# Nanobody edits against a DUF3791 protein

The target is a DUF3791 domain-containing protein from an unclassified Adlercreutzia, and the sequence used may be just one domain of it. The binder, a nanobody, sits on a mostly helical site that mixes leucines with charged and polar side chains.

Target sequence: MDRQREITYMQVRMARCAMRTWDATLSQVSQRFAKYDVTAYIEQNYDLLHLEGDEAVFEDVAAYVNRREAEEHAQAR

Starting nanobody: QVQLVESGGGLVQAGGSLRLSCAASGSTSSISAMGWYRQAPGKQRDFLAVIRPSGRTGYADSVKGRFTISRDNAKNTAYLQMNSLKVEDTAVYYCAAPSRSSSPQPYWGQGTQVTVSS

Computed backbone of the complex, before any changes:
């Protein structure tokens, strides 16, 4: 119970960070998160992420998204 | 694109110490956190400790005070110093790091066996 709630809470806080940092709507963030499996990333890496504040965790999430985008573009060539 | 290789496992008497190493290779600029888990036979893989690039650390309650995680960023290596070992610490120990590739799953090492005898 508490662990799954904490994971969900982190997922919500990262969406809020994305809205601010990417200057994006919740809809845009939700679509991008779904495209790159960001909720799964947070869930599967929760133990490795949860000790830091929101900005540090979001740096990790953003780096993951950026890498996924770069790999997608390389494949599309 | 990142490989994690654990070393330093072995047989040790209860009350003893071991130091595990996890060397990362490949595209190591993508490594942010490094963590340790363990899995005893028939049990789930349990989180033990994590260290961030800032040096901030966290520990599972079961090992707090006995285990210390550290890292050498120049060598892309994390260490787990395990003191006051108990028979129940017997497990395969795994290193993990968040992936920044095509998969949400962490990078995992192959594991190193730690056996604590009475």

Numbering runs sequentially along each chain, without an antibody scheme. The site includes a hydrophobic patch, target Leu48, Leu49 and Leu51, flanked by acidic Asp47, Glu52 and Asp60. At the start, binder framework residues Tyr37 and Phe47 meet target Asp47, CDR1 reaches Leu48 and Asp60, CDR2 covers Leu48, Leu51 and Glu52, and CDR3 spans the helices bearing Asn45 and Tyr64.

All structures and outcomes here are computed predictions, not laboratory measurements. Each mutant is made from the best design so far, called the reference, and compared with it.

1. Summary for S103R: a predicted setback. In CDR3, Ser103 only grazes target Tyr64 and Arg68, and arginine grazes just Tyr64. Nearby, binder Ser99 takes over from Pro98 against target Tyr41 and gains backbone hydrogen bonds to Asn45 and Arg67. These changes do not clearly explain the decline, and the starting design remains the reference.

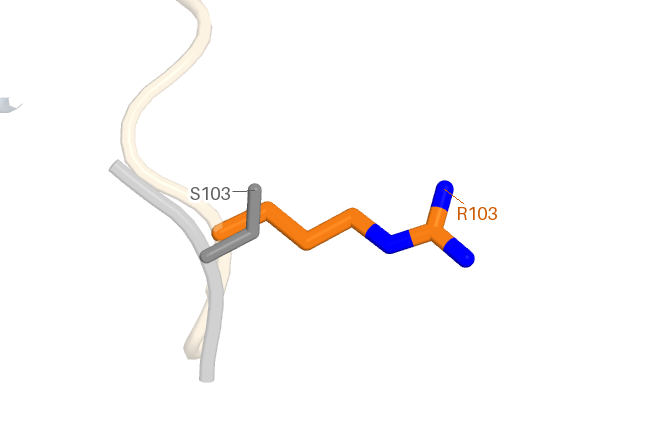
S103R, with the old side chain gray and the new one orange; target residues, blue in close-ups, are too distant to appear here. The close-ups each come from a single predicted structure, whose polar contacts are dashed; the text counts only contacts that most of the models share.

2. Set against the reference, the R52K and Q105E mutant is predicted to bind about equally well. In CDR2, lysine keeps arginine's hydrogen bond to the backbone of target Leu48, loses the salt bridge to Glu52 and adds packing on Leu51, perhaps an even trade. In CDR3, position 105 skims target Gln44 before and after. Neither edit is kept.

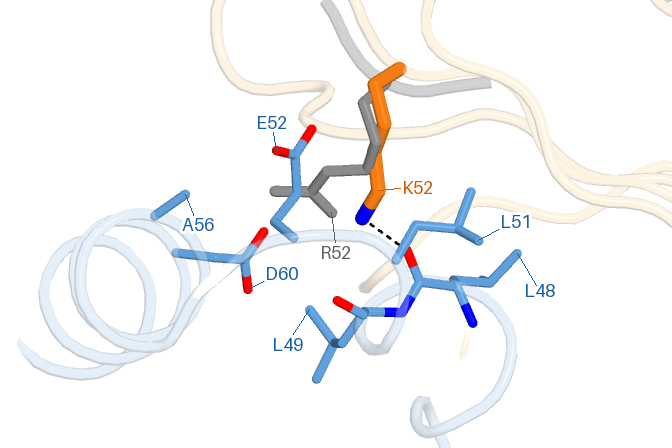
R52K among target Leu48, Leu49, Leu51 and Glu52.

3. For the G58R and A96Y mutant, predicted binding strength shrinks sharply. In the reference, Gly58 of CDR2 lightly touches target Leu51, and Ala96 of CDR3 does the same to Leu48. The mutant cannot be placed reliably on the target, so its contacts are unknown. One or both small residues may occupy spaces too tight for a bulky replacement.

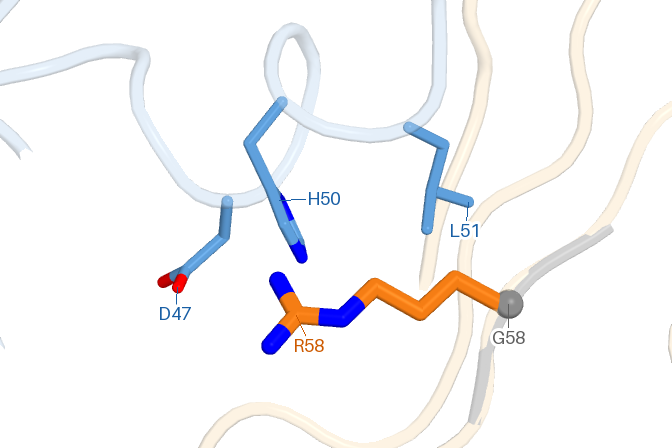
G58R laid onto the earlier design's pose, beside target Asp47, His50 and Leu51.

4. S54D with S101K amounts to a predicted setback. In CDR2, Ser54 brushes target Glu52, while aspartate makes no lasting contact. In CDR3, Ser101 lies loosely by target Tyr64, Arg67, Arg68 and Glu71, and lysine loses touch with Arg67. Each edit puts a charge near a like charge, so either could introduce repulsion.

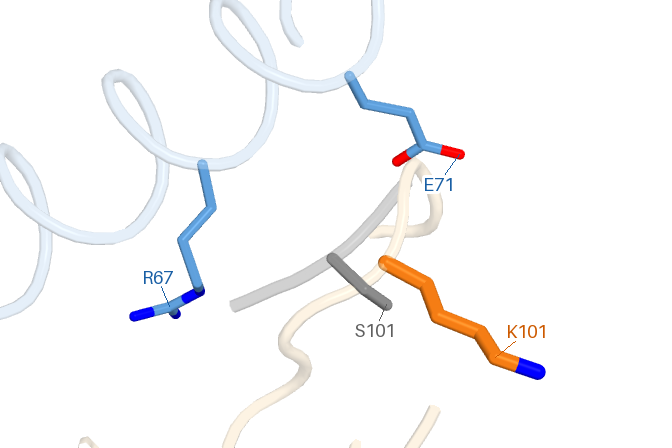
S101K with target Arg67 and Glu71.

5. Compared with the reference, the S32K and G35P mutant is predicted to bind worse. In CDR1, Lys32 replaces serine's hydrogen bond to target Asp60 with salt bridges to Glu59 and Asp60, while Pro35 rests on target Leu51. The pose shifts, however, and binder Tyr37 and Phe47 both lose target Asp47. The new salt bridges may not repay that loss.

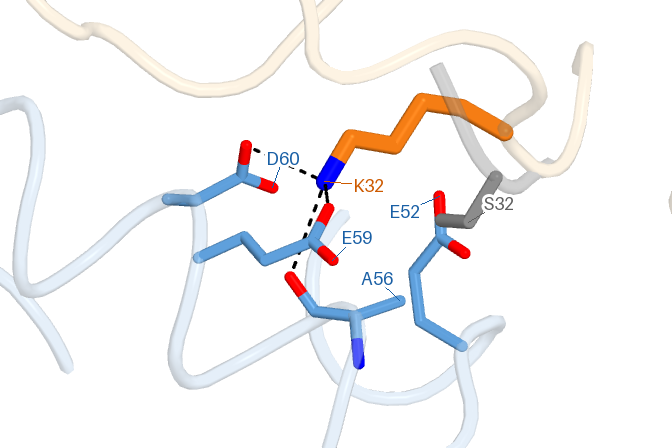
S32K, with the old binder laid onto the new pose, near target Glu52, Ala56, Glu59 and Asp60.

6. For the S32Y and R56I mutant, modelled binding strength persists. Binder Tyr32 lies against target Asp60 where serine made a hydrogen bond. In CDR2, Ile56 gives up arginine's hydrogen bond to the target Leu51 backbone and hardly reaches the surface. Aromatic packing might offset the lost bonds, or they may contribute little. The reference stays.

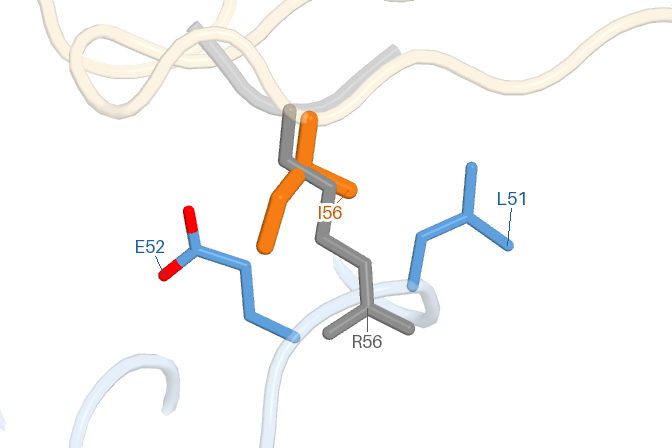
R56I beside target Leu51 and Glu52.

7. Summary for T57I, R100I and P106G: a large predicted setback. Binder position 57 still grazes target Leu51, but CDR3 changes considerably. Arg100 forms a salt bridge with target Asp60 and leans on Tyr64 and Arg67, whereas isoleucine offers only a backbone hydrogen bond to Arg67. Gly106 loses proline's packing on target Gln44 and may loosen the loop. Either loss could matter.

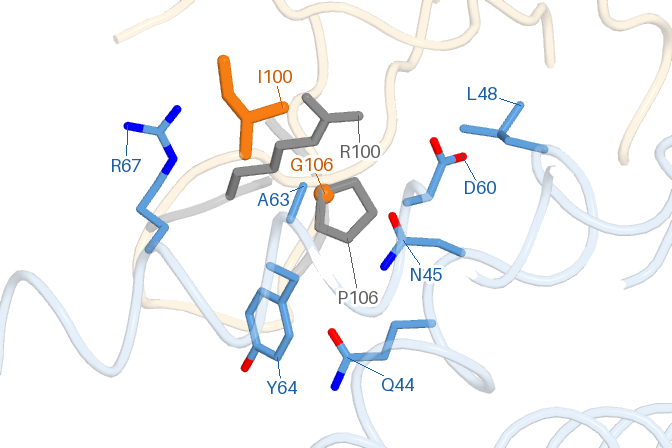
R100I and P106G with target Gln44, Asp60, Tyr64 and Arg67.

8. Weighed against the reference, A33L gives equivalent predicted binding. This CDR1 alanine rests on target Leu48, and leucine keeps that contact while extending to Asp60. There appears to be room for it, but a hydrocarbon against a carboxylate probably earns little. The edit is not carried forward.

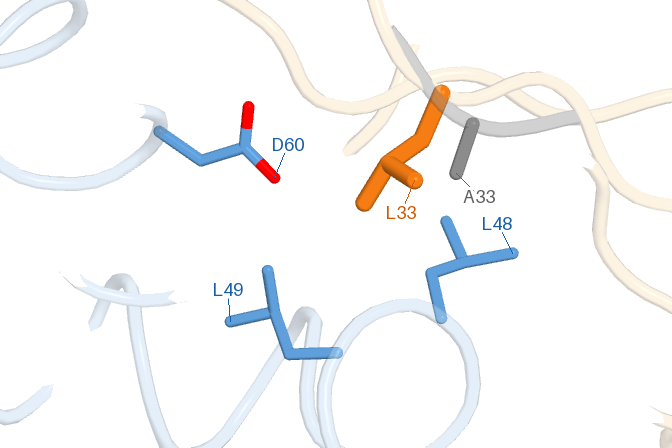
A33L near target Leu48, Leu49 and Asp60.

9. For the R52Y and S103R mutant, predicted binding strength grows. Binder Tyr52 gives up the salt bridge to target Glu52 but lies across Leu48, Leu51 and Glu52, hydrogen-bonding to both leucines' backbones. Binder Arg103 remains peripheral. Since S103R alone fares worse, tyrosine is the likely source of the gain: its ring can cover hydrophobic surface while its hydroxyl serves polar backbone atoms. Both edits enter the reference.

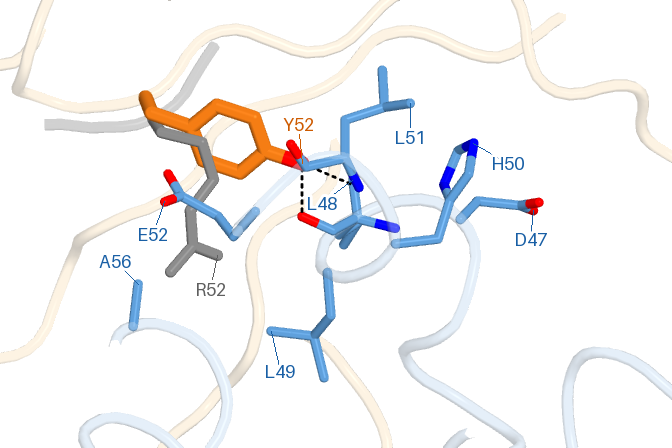
R52Y with target residues Asp47 through Glu52 and Ala56.

10. Y52W with R100I is a predicted setback. Binder Trp52 contacts target Leu49, Glu52, Ala56, Val57 and Asp60, but lacks tyrosine's hydrogen bonds to the backbone. Binder Ile100 again forfeits the salt bridge to target Asp60. Lost polar contacts at either position could be responsible, so tryptophan cannot be judged separately.

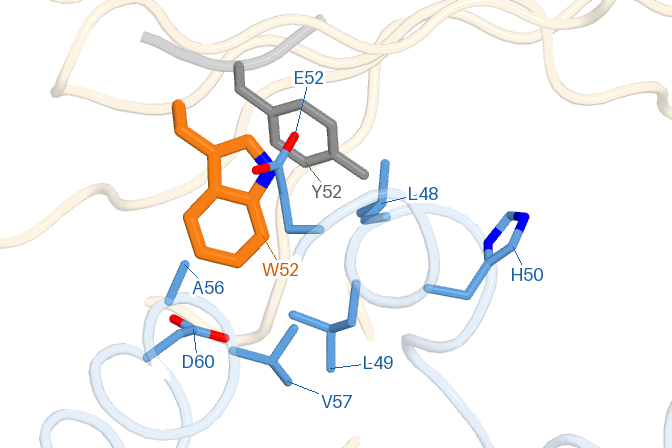
Y52W among target Leu49, Glu52, Ala56, Val57 and Asp60.

11. Set against the reference, P98L is predicted to bind better. This CDR3 proline touches target Asn45 and Leu48, and leucine keeps both while reaching Leu49, plausibly filling out the hydrophobic patch. Binder Arg56 and Arg100 also gain salt bridges to target Glu52 and Glu59 respectively, although binder Ser102 loses backbone hydrogen bonds. This mutant becomes the reference.

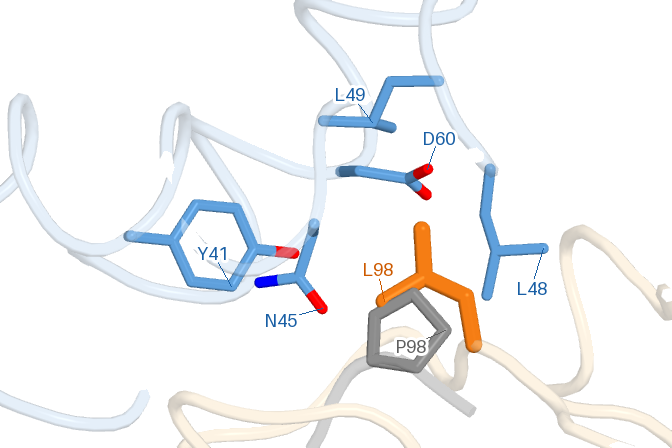
P98L with target Asn45, Leu48 and Leu49.

12. For T57S, computed binding strength shrinks. Neither threonine nor serine holds a stable target contact at this CDR2 position. Elsewhere, the newly gained salt bridges of binder Arg56 and Arg100 disappear, and binder Pro104 leaves target Tyr64 for Tyr41. The effect seems indirect, and contacts at the edited position do not explain it.

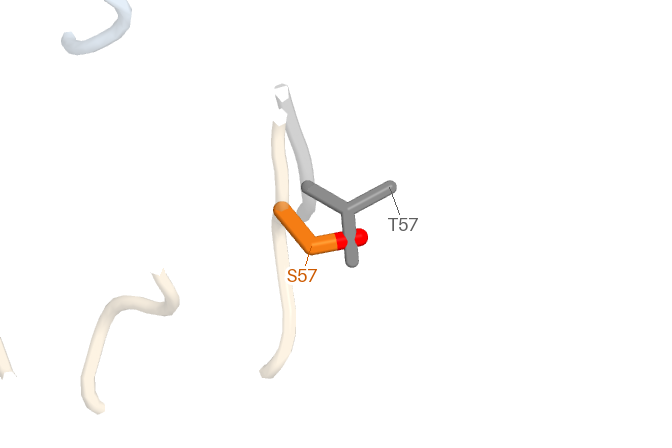
T57S, with no target residue near enough to draw.

13. Summary for T57S, Y59V and Q105Y: a predicted improvement. In CDR2, Ser57 now brushes target Leu51, while Val59 loses tyrosine's faint contact with it. Binder Tyr105, like glutamine, only skims target Gln44 and Asn45. The same salt bridges vanish as with T57S alone, so contacts do not explain the gain. It presumably depends on Y59V, Q105Y or both, and all three edits are carried forward.

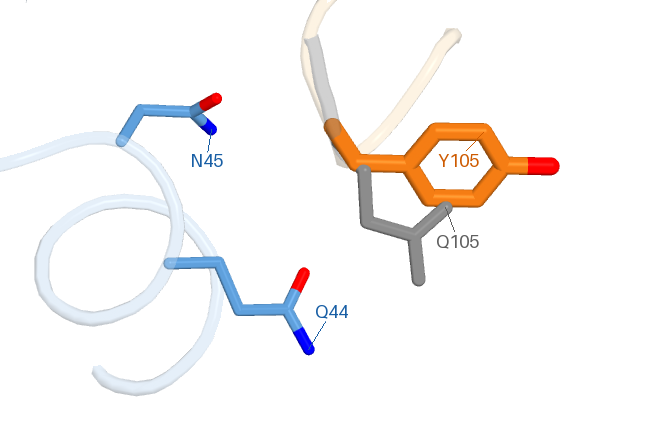
Q105Y beside target Gln44 and Asn45.

14. Compared with the reference, S102Y is predicted to bind worse. In CDR3, Ser102 nestles against target Arg67 and Arg68 and hydrogen-bonds to Glu71. Tyrosine lies against Arg68 and Glu71 but loses that bond and the Arg67 packing. A short side chain probably places its hydroxyl better along this helix.

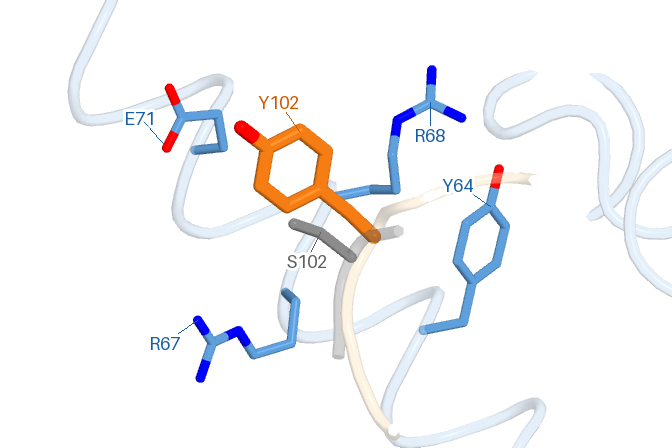
S102Y with target Tyr64, Arg67, Arg68 and Glu71.

15. For the S57E and G58R mutant, expected binding strength shrinks greatly. Binder position 57 still just brushes target Leu51. Binder Arg58 now presses on target His50 and Leu51, while binder Phe47 loses His50 and binder Tyr52 loses a hydrogen bond to the target Glu52 backbone. Arginine may crowd its neighbours, though glutamate near an acidic surface could also hurt.

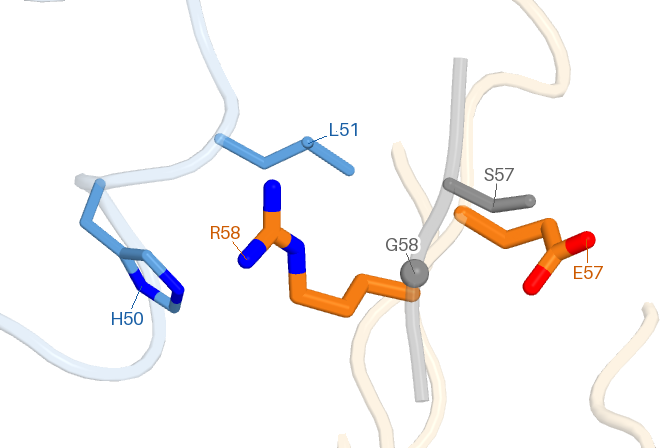
G58R and S57E near target His50 and Leu51.

16. Y105E is a predicted setback. In CDR3, glutamate packs against target Gln44, where tyrosine only skims Gln44 and Asn45, so closer contact does not account for the result. Partly shielding a charge from water may be costly, or tyrosine may support the loop. The earlier Q105E accompanies a neutral outcome, but replaces glutamine and comes with another edit.

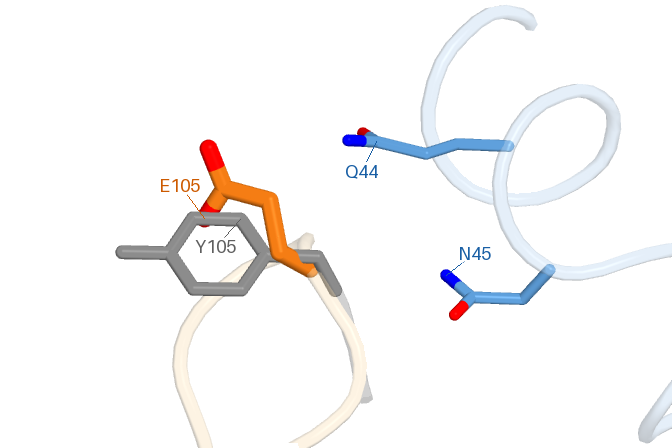
Y105E with target Gln44 and Asn45.

17. Weighed against the reference, the R103M and P106N mutant has worse predicted binding. In CDR3, Met103 settles against target Glu71, where arginine only grazes Tyr41 and Tyr64. Binder Asn106 trades proline's packing on target Leu48 for a hydrogen bond to Asn45. Meanwhile binder Ser102 loses target Arg67, Arg68 and Glu71. These losses plausibly outweigh the gains, and neither edit is kept.

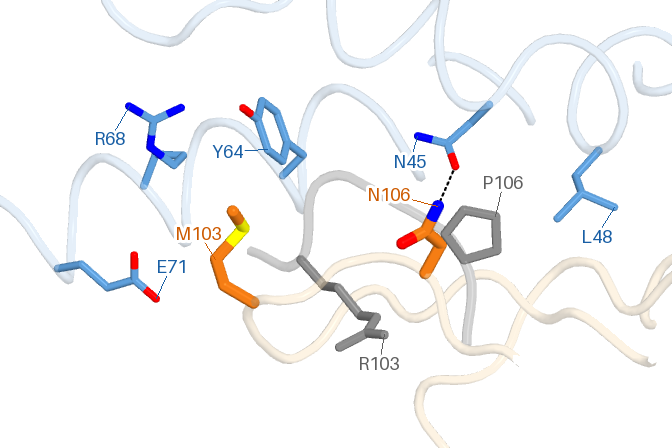
R103M and P106N with target Asn45, Leu48, Tyr64, Arg68 and Glu71.

The best design overall is mutant 13, which carries R52Y, T57S, Y59V, P98L, S103R and Q105Y. It is predicted to bind far better than the starting nanobody, and its interface is modelled with confidence.

Final nanobody: QVQLVESGGGLVQAGGSLRLSCAASGSTSSISAMGWYRQAPGKQRDFLAVIYPSGRSGVADSVKGRFTISRDNAKNTAYLQMNSLKVEDTAVYYCAALSRSSRPYPYWGQGTQVTVSS

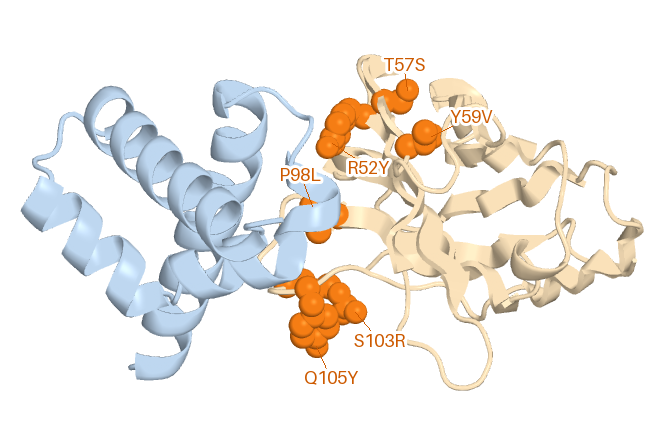
The final complex, with the target pale blue, the binder pale orange and side chains that differ from the start as orange spheres.

The predictions favor a binder that covers target Leu48, Leu49 and Leu51 while hydrogen-bonding to the nearby backbone. The best-supported choices are tyrosine at binder position 52, which does both jobs, and leucine at 98, which reaches target Leu49. Binder Val50 and Pro106 complete this nonpolar cover.

Around the patch, the favored design keeps aromatic Tyr37 and Phe47 against target Asp47, a long, positive Arg100 by target Glu59 and Asp60, and a small Ser102 bonded to target Glu71. Binder Ser32 and Arg56 add hydrogen bonds but appear more replaceable. Tyrosine is preferred to glutamate at binder position 105, despite making little contact.

The predictions disfavor a bulky ring at binder position 102. With less certainty, because the edits come in combinations, they also disfavor arginine in place of Gly58, isoleucine in place of Arg100 and the loss of Pro106. Although the site is acidic, extra salt bridges are an unreliable guide to predicted binding, particularly when they come at the cost of the framework's contacts.